Client: One cysteine stands out here, lying in the surface that the binder covers on a cysteine protease. The target is the ribosomal processing protease Prp from Pseudothermotoga, perhaps only one domain of it. The binder is a 68-residue miniprotein with three helices.
Target sequence: MIKASFASTNGHYVSFSFEGHSGLDVKGKDIVCAAVSTLAQHTARMLEKRCGAIVEKKRARLTVQIPCPSELSDFLVEELHESVEDIRSQYPRNLSVEVKVNEDRHTVVRS
Starting binder sequence: MSAEELRERYSRAHRALVRFILEKGYNGASPFSEDFDDDDFNFFRELNDKLINGEITPEAFVEALARR

This is the structural model for those sequences.
């Protein structure tokens, strides 16, 4: 199963990660792995080049940190998140999605 | 390039990728595979750079993935 995680703070995406294997089919024939990896890589590269995101790639894991969220970075991550949810709706045994929301009910994160 | 133009090119490429992969059964190299090497990673990065820079269309981007 691929595990997708999206994290937001005060209404902005601050990170996402993908790890694991879909288990749908053998390597090179697993459409869920191919779809998620291609979309995640595409989005990660756009974020890295245009939004200052930090991309970390390891075996079976991709992590993107967004230290300075913007309207553009939120748009890119939202498109990815929606596509990942669409894939999960068709392959619920092979892909899971977790959303972590950190809120400071006051405007600033300092308390 | 304006942020609006970048959003448009990203959205076109993203939707074309989703359609191509889910409807056509694309089985290209996966960055989550144990067999995914540096050449595969660099291929994806280079292809995305061309798309971001406007050197290829979203359709050409999908075609290049299909031929890998």
């Amino acid at each position: 199963m691929i595990k997708a995680s999206f994290a937001s703070t005060n209404g902005h995406y601050v990170s996402f990660s993908f790890e694991g294997h879909s288990g749908l089919d053998v390597k090179g024939k697993d459409i869920v792995c191919a779809a998620v990896s291609t979309l995640a890589q595409h989005t990660a590269r756009m974020l890295e080049k245009r939004c200052g995101a930090i991309v970390e790639k390891k075996r079976a894991r991709l992590t993107v940190q967004i230290p300075c969220p913007s309207e553009l970075s939120d748009f890119l991550v939202e498109e990815l998140h929606e596509s990942v949810e669409d894939i999960r709706s068709q392959y619920p045994r092979n892909l899971s999605v977790e959303v972590k929301v950190n809120e400071d009910r006051h405007t600033v994160v300092r308390s | 390039m304006s942020a609006e133009e970048l959003r448009e090119r990203y959205s076109r490429a993203h939707r074309a990728l989703v359609r191509f992969i889910l409807e056509k059964g694309y089985n290209g190299a996966s960055p989550f595979s144990e067999d995914f090497d540096d050449d595969d990673f660099n291929f994806f990065r280079e292809l995305n750079d061309k798309l971001i820079n406007g050197e290829i269309t979203p359709e050409a981007f999908v075609e290049a993935l299909a031929r890998r």
What surrounds that cysteine, and how far can the answers be trusted?

Consultant: It is the target's Cys33, and the binder's Ser30 rests against it. Next to Ser30, the binder's loop sets Phe32 among the target's Ile2, Phe18, Val36, Ser37 and Ala60. The binder's first helix runs past the target's Leu39, His42 and Met46, and its second helix faces Arg45 and Lys49. Every structure and every verdict here is computed; nothing has been measured at the bench.

Client: All the substitutions are in the binder, then. Trial 1 is D49E, in the second helix. How does it compare with the starting design?

Consultant: It is predicted to bind more weakly, so the starting design stays the best design so far. Asp49 forms a salt bridge with the target's Arg45. Glu49 carries the same charge, but the model can't place it with confidence. The extra length of Glu may suit this spot less well.

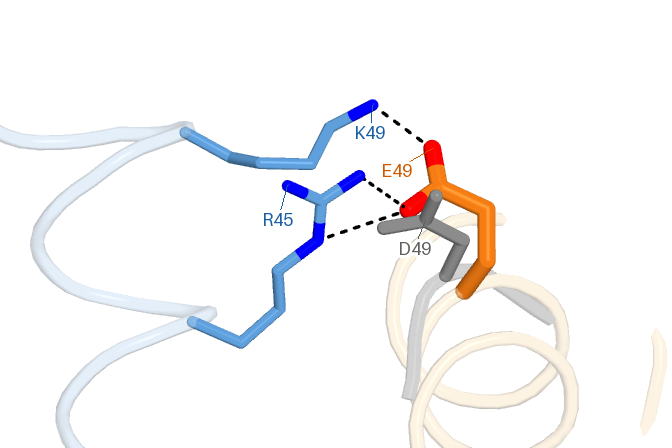
D49E, with the old side chain in gray, the new one in orange, and the target's Arg45 and Lys49 in blue. Each close-up shows one of several predicted models, with close polar atoms joined by dashes; the description keeps to bonds found in a majority of the models.

Client: Trial 2 pairs two loop substitutions, F32Y and S33E. What do they do?

Consultant: Together they leave predicted binding about level, and they are not carried forward. Phe32 touches five target residues, whereas Tyr32 keeps only Ala60 and adds a hydrogen bond from its side chain to the backbone of Gly20. Glu33 finds no steady partner. Elsewhere, the binder's Glu34 reaches Arg59 and its Phe44 meets His42, so gains may be offsetting the lost nonpolar contact.

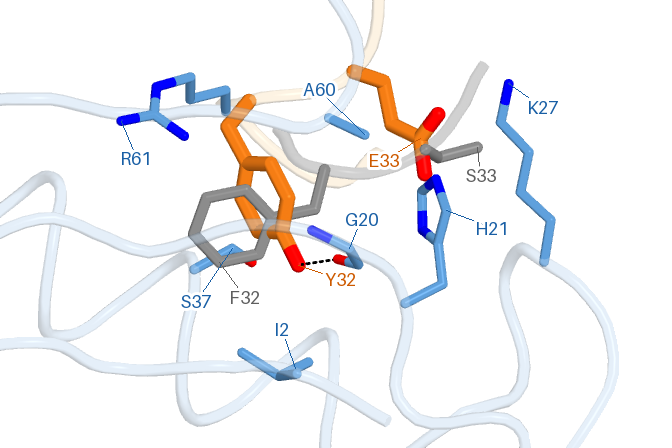
F32Y and S33E, with the target's Ile2, Gly20, His21, Lys27, Ser37, Ala60 and Arg61.

Client: Trial 3 is Y10H, in the middle of the first helix. What happens there?

Consultant: This is a far better predicted binder, and it becomes the best design so far. Tyr10 lies across His42, Thr43, Met46, Leu76 and Glu79, with hydrogen bonds to Thr43 and to the backbone of Leu76. His10 gives those bonds up and turns to the target's His42, bonding to it through both backbone and side chain while still resting on Met46 and Leu76. A smaller, more polar ring probably suits this spot better.

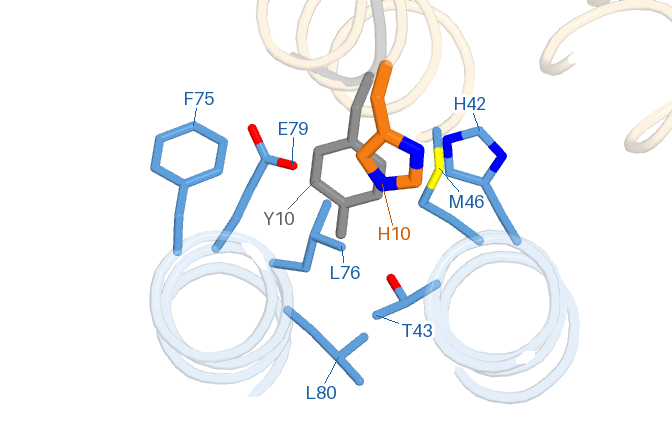
Y10H, with the target's His42, Thr43, Met46, Phe75, Leu76, Glu79 and Leu80.

Client: Trial 4 makes two cuts in that helix, H10S and H14G. How do they fare?

Consultant: The pair is predicted to bind far more weakly, and the best design so far keeps both histidines. Ser10 still hydrogen-bonds to His42 but has lost the contact with Leu76. Gly14 gives up His14's hydrogen bond to Ser83 and its contact with Glu79. The likely reason is lost side-chain contact, though the trial can't say which position matters more.

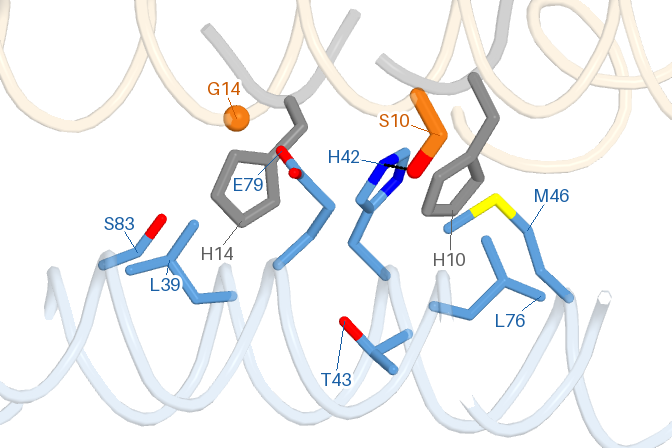
H10S and H14G, with the target's Leu39, His42, Thr43, Met46, Leu76, Glu79 and Ser83.

Client: Trial 5 returns to the loop with P31I and D37S. Better or worse?

Consultant: Better: the pair is predicted to bind more tightly, and both substitutions are carried forward. Pro31 lies against Ser37 alone; Ile31 also reaches Gln41 and Leu62, and its backbone hydrogen-bonds to Ser37. Residue 37 of the binder has no steady contact before or after. The added nonpolar contact of Ile31 is a plausible cause, but D37S was not tested apart from it.

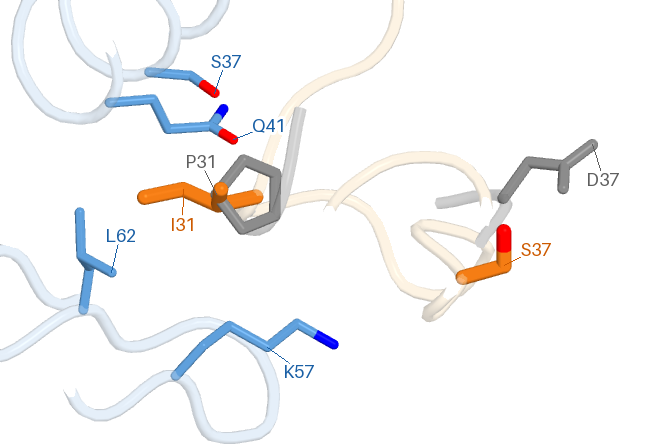
P31I and D37S, with the target's Ser37, Gln41, Lys57 and Leu62.

Client: Trial 6 swaps two first-helix side chains, R15I and L22M. What changes?

Consultant: Very little, since predicted binding comes out about the same and the best design so far stands. Neither Arg15 nor Ile15 holds a steady contact. Met22 keeps Leu22's place against Ile31 and adds Tyr91, while the binder's Phe61 loses touch with His42. Trading one flexible nonpolar side chain for another probably matters little here.

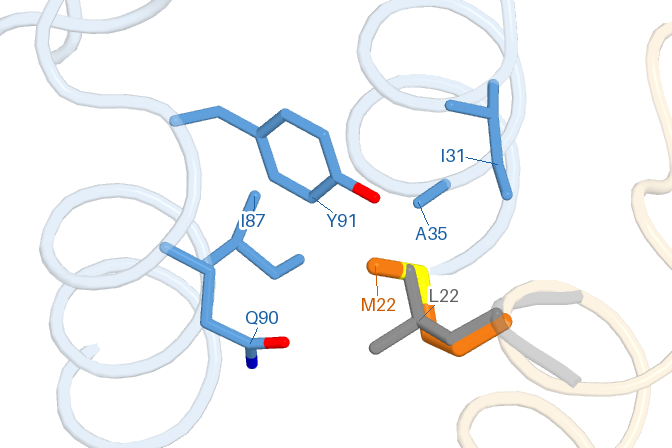
L22M, with the target's Ile31, Ala35, Ile87, Gln90 and Tyr91.

Client: Trial 7 combines A13I in the first helix with N53Q in the second. Does the extra bulk count?

Consultant: Not noticeably: this is another near tie, and neither substitution is kept. Ile13 now rests on His42, which Ala13 only grazed, and Gln53 stays as marginal to Lys49 as Asn53 was. Meanwhile His10 loses its contacts with His42. One nonpolar contact may simply be replacing another.

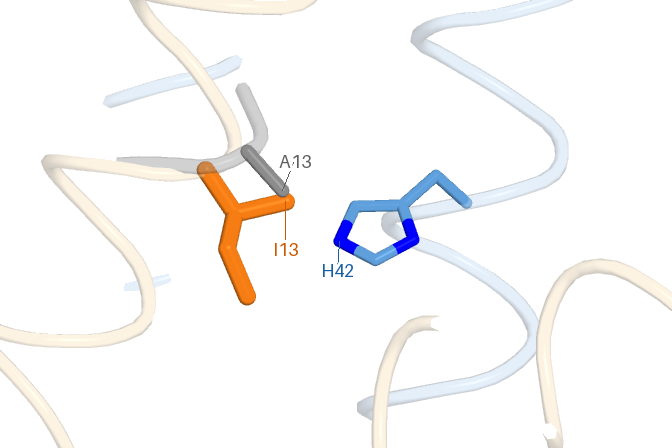
A13I, with the target's His42.

Client: Trial 8 puts F32Y together with D49E. Both have come up before, so what does the pairing give?

Consultant: It gives a far poorer predicted binder, and the best design so far is unchanged. Phe32 now touches eight target residues, Cys33 among them, and Asp49 bridges both Arg45 and Lys49. Neither Tyr32 nor Glu49 can be placed with confidence. Phe32's mostly nonpolar surroundings may not welcome a hydroxyl, but the trial doesn't divide the loss between the two positions.

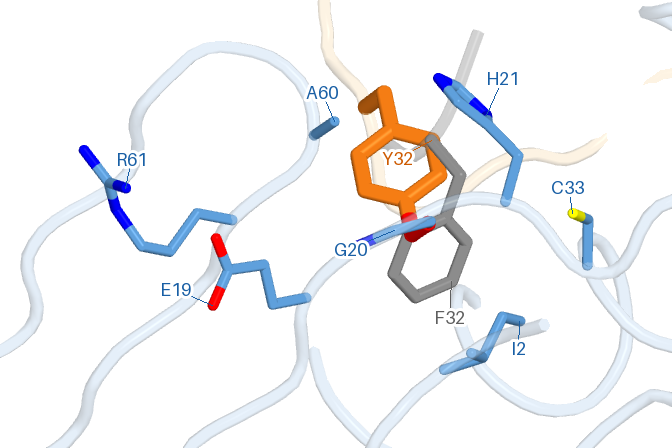
F32Y, with the target's Ile2, Glu19, Gly20, His21, Cys33, Ala60 and Arg61.

Client: Trial 9 enlarges one residue in each of the first two helices, with L17F and N48Q. What is the verdict?

Consultant: Predicted binding is far weaker, so Leu17 and Asn48 remain. The contacts don't explain it. Phe17 touches the same Thr38, Leu39 and His42 as Leu17, and Gln48 keeps the hydrogen bond to His42 while adding one to its backbone. The only loss listed is Phe61's contact with His42, which also vanished in trial 6 at no clear cost.

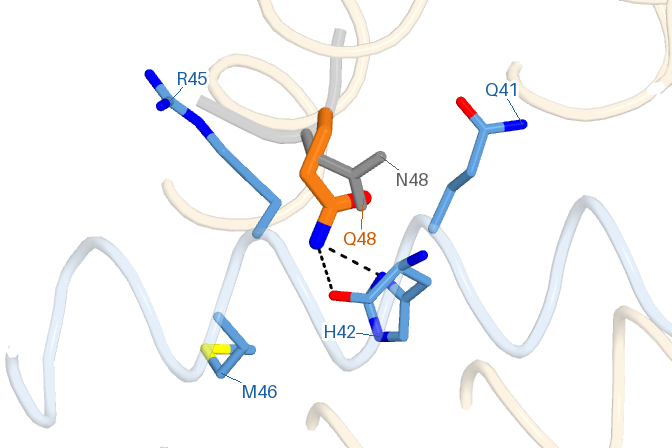
N48Q, with the target's Gln41, His42, Arg45 and Met46.

Client: Trial 10 joins L17I with F61L, which is in the third helix. How does that do?

Consultant: It is a poorer predicted binder, and neither substitution is retained. Ile17 covers the same three residues as Leu17. Leu61 leaves His42, where Phe61 rested, and His10 and Asn48 lose their hydrogen bonds to that same residue. A looser hold on His42 is the likeliest reading, with the share of each substitution unknown.

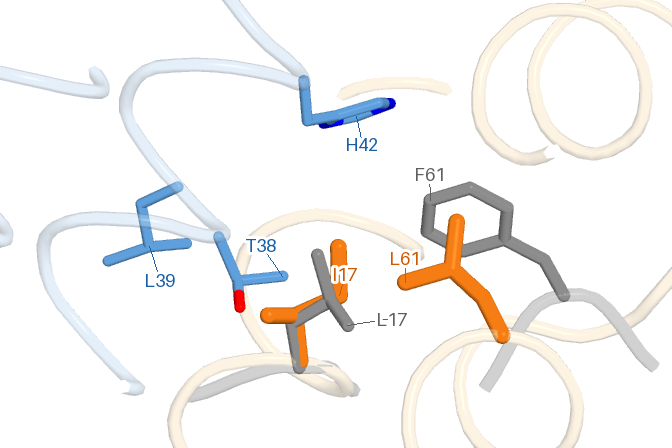
L17I and F61L, with the target's Thr38, Leu39 and His42.

Client: Trial 11 sets D49E beside L51V, both in the second helix. What do the predictions say?

Consultant: They put it far below the best design so far, which stays in place. Yet Glu49 is now placed, and it keeps the salt bridges to Arg45 and Lys49. Val51 only skims His42, just as Leu51 did. The contacts offer no explanation for so large a drop.

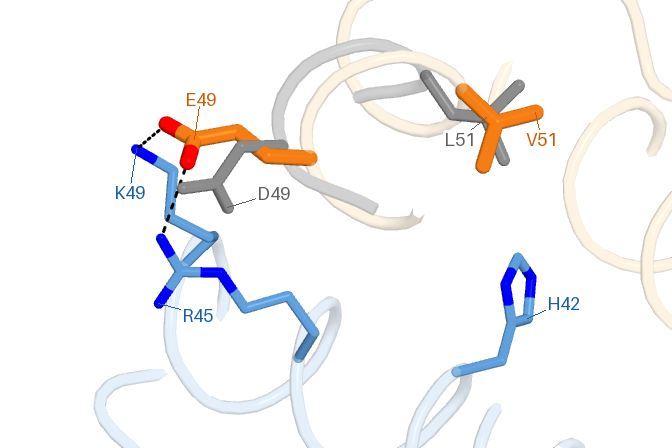
D49E and L51V, with the target's His42, Arg45 and Lys49.

Client: Trial 12 changes the loop with F36S and the second helix with D49Q. Does removing the charge at 49 help?

Consultant: The pair is predicted to bind far more weakly, and it goes no further. Ser36 loses Phe36's contact with Lys57. Gln49 hydrogen-bonds to Arg45 and touches Lys49, but, being uncharged, it can form no salt bridge with either. Both losses may count, and they can't be separated here.

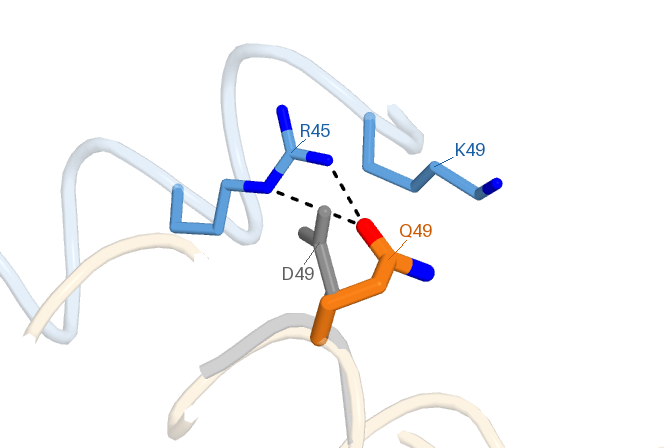
D49Q, with the target's Arg45 and Lys49.

Client: Trial 13 offers L6F near the start of the first helix and L51D in the second. What comes of them?

Consultant: A weaker predicted binder, so both leucines stay. Phe6 keeps Met46 and Arg50 and adds Leu72, and Asp51 gains a hydrogen bond to His42. However, His10 loses its own bonds to His42, and Leu17 loses Thr38. Asp51's polar contact may come at the expense of His10's.

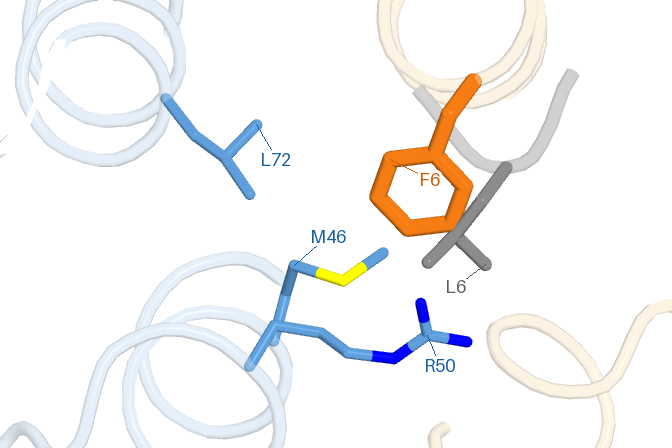
L6F, with the target's Met46, Arg50 and Leu72.

Client: Trial 14 puts tyrosine at two places, H10Y and F36Y. Where does that land?

Consultant: Far below the best design so far, in predicted binding, so His10 and Phe36 remain. Tyr10 recovers its bonds to Thr43 and the backbone of Leu76 but loses those to His42. Tyr36 keeps Lys57 and adds a hydrogen bond to Gln41. The setback fits the gain seen with Y10H alone, so position 10 is the likelier cause, though not a proven one.

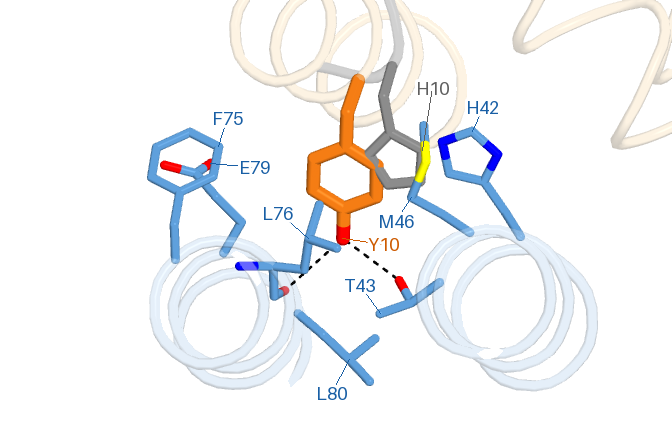
H10Y, with the target's His42, Thr43, Met46, Phe75, Leu76, Glu79 and Leu80.

Client: Trial 15 tries I31E in the loop and N48S in the second helix. How do these compare?

Consultant: They make a far poorer predicted binder, and neither is adopted. Ile31 touches Ser37, Gln41 and Leu62, while Asn48 hydrogen-bonds to His42; the model places neither replacement reliably. A charged Glu is probably a poor match for Leu62, but N48S may contribute too.

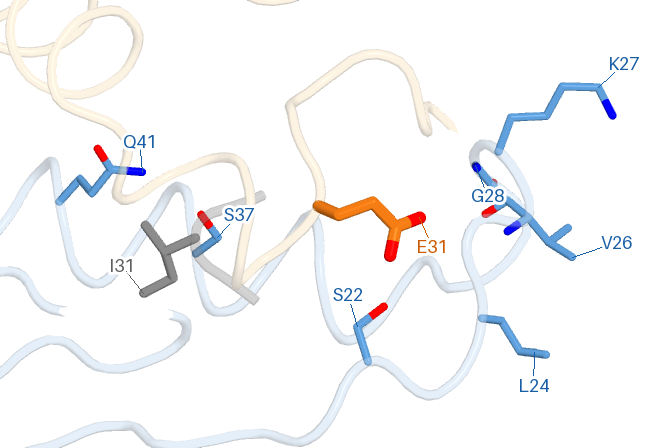
I31E, laid onto the earlier design's pose, with the target's Ser22, Leu24, Val26, Lys27, Gly28, Ser37 and Gln41.

Client: Trial 16 changes two loop residues, N27Q and S33D. What is their effect?

Consultant: Predicted binding is tighter, and both join the best design so far. Their own contacts hardly show why: Gln27 gives up Gly28 for a glancing approach to Asp30, and Asp33 comes only marginally near Ser22. Elsewhere, Phe44 gains His42, while Tyr26 loses Ala34 and Asp49 loses Lys49. The cause stays open.

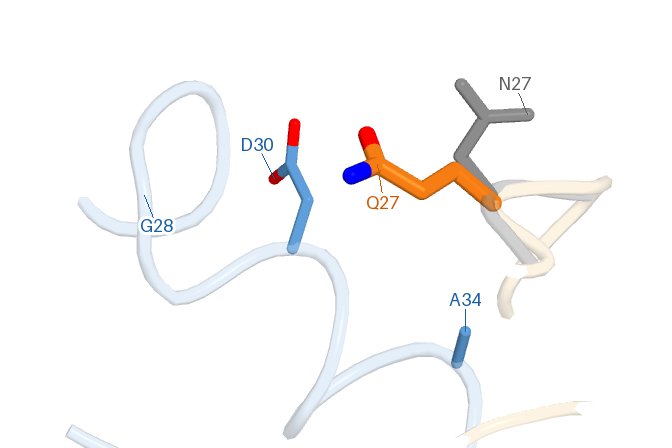
N27Q, with the target's Gly28, Asp30 and Ala34.

Client: Trial 17 is a single substitution in the third helix, L65R. Does it earn a place?

Consultant: No, it is predicted to bind more weakly, and Leu65 stays. Arg65 does make more contact than Leu65, touching Ala34 and Thr38 and hydrogen-bonding to Thr38. In exchange, Leu17 and Phe44 both lose Thr38, and His10 loses its backbone bond to His42. The bulky, charged side chain may be disturbing its neighbours.

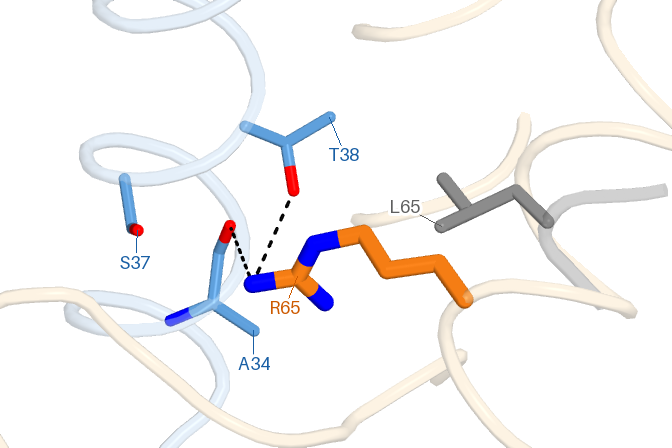
L65R, with the target's Ala34, Ser37 and Thr38.

Client: That is the last trial. Which design comes out on top?

Consultant: The one from trial 16, carrying Y10H, P31I, D37S, N27Q and S33D. It is predicted to bind far more tightly than the starting design, and its modelled interface is confident.
Final binder sequence: MSAEELRERHSRAHRALVRFILEKGYQGASIFDEDFSDDDFNFFRELNDKLINGEITPEAFVEALARR

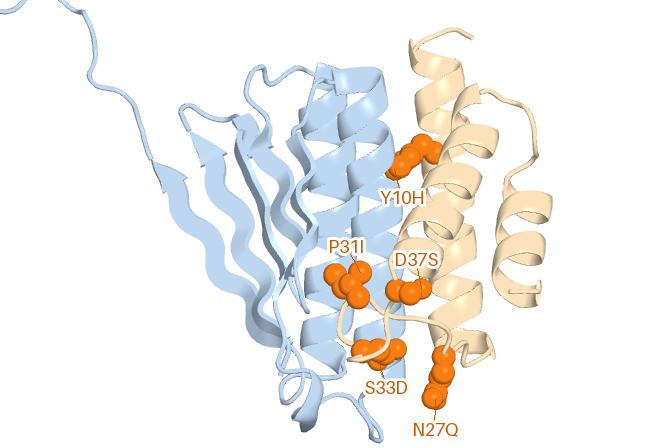
The final complex, with the target in pale blue, the binder in pale orange, and the side chains that differ from the start as orange spheres.

Client: So what does this target want from a binder?

Consultant: The predictions favor a compact, polar ring at position 10, facing the target's His42. Histidine beats tyrosine there when tested alone, and serine fares badly alongside H14G. Position 49 wants a short acid facing Arg45: glutamate is worse alone and in both pairings, and uncharged glutamine also falls short in its pair.

In the loop, position 31 favors a nonpolar side chain such as isoleucine, near Leu62, and glutamate there looks unwise. Phenylalanine remains the choice at 32 and 36, though their alternatives were tested only in pairs, and F32Y was neutral once. Leucine is the safer choice at 17, again on paired evidence, and at 65, where arginine loses on its own.

Avoid judging a substitution by its new contacts alone, since several trials gain some and still fall back. Positions 15, 22, 13 and 53 look tolerant, and the gain from N27Q with S33D remains unexplained. Whether any of these designs truly binds is still unknown.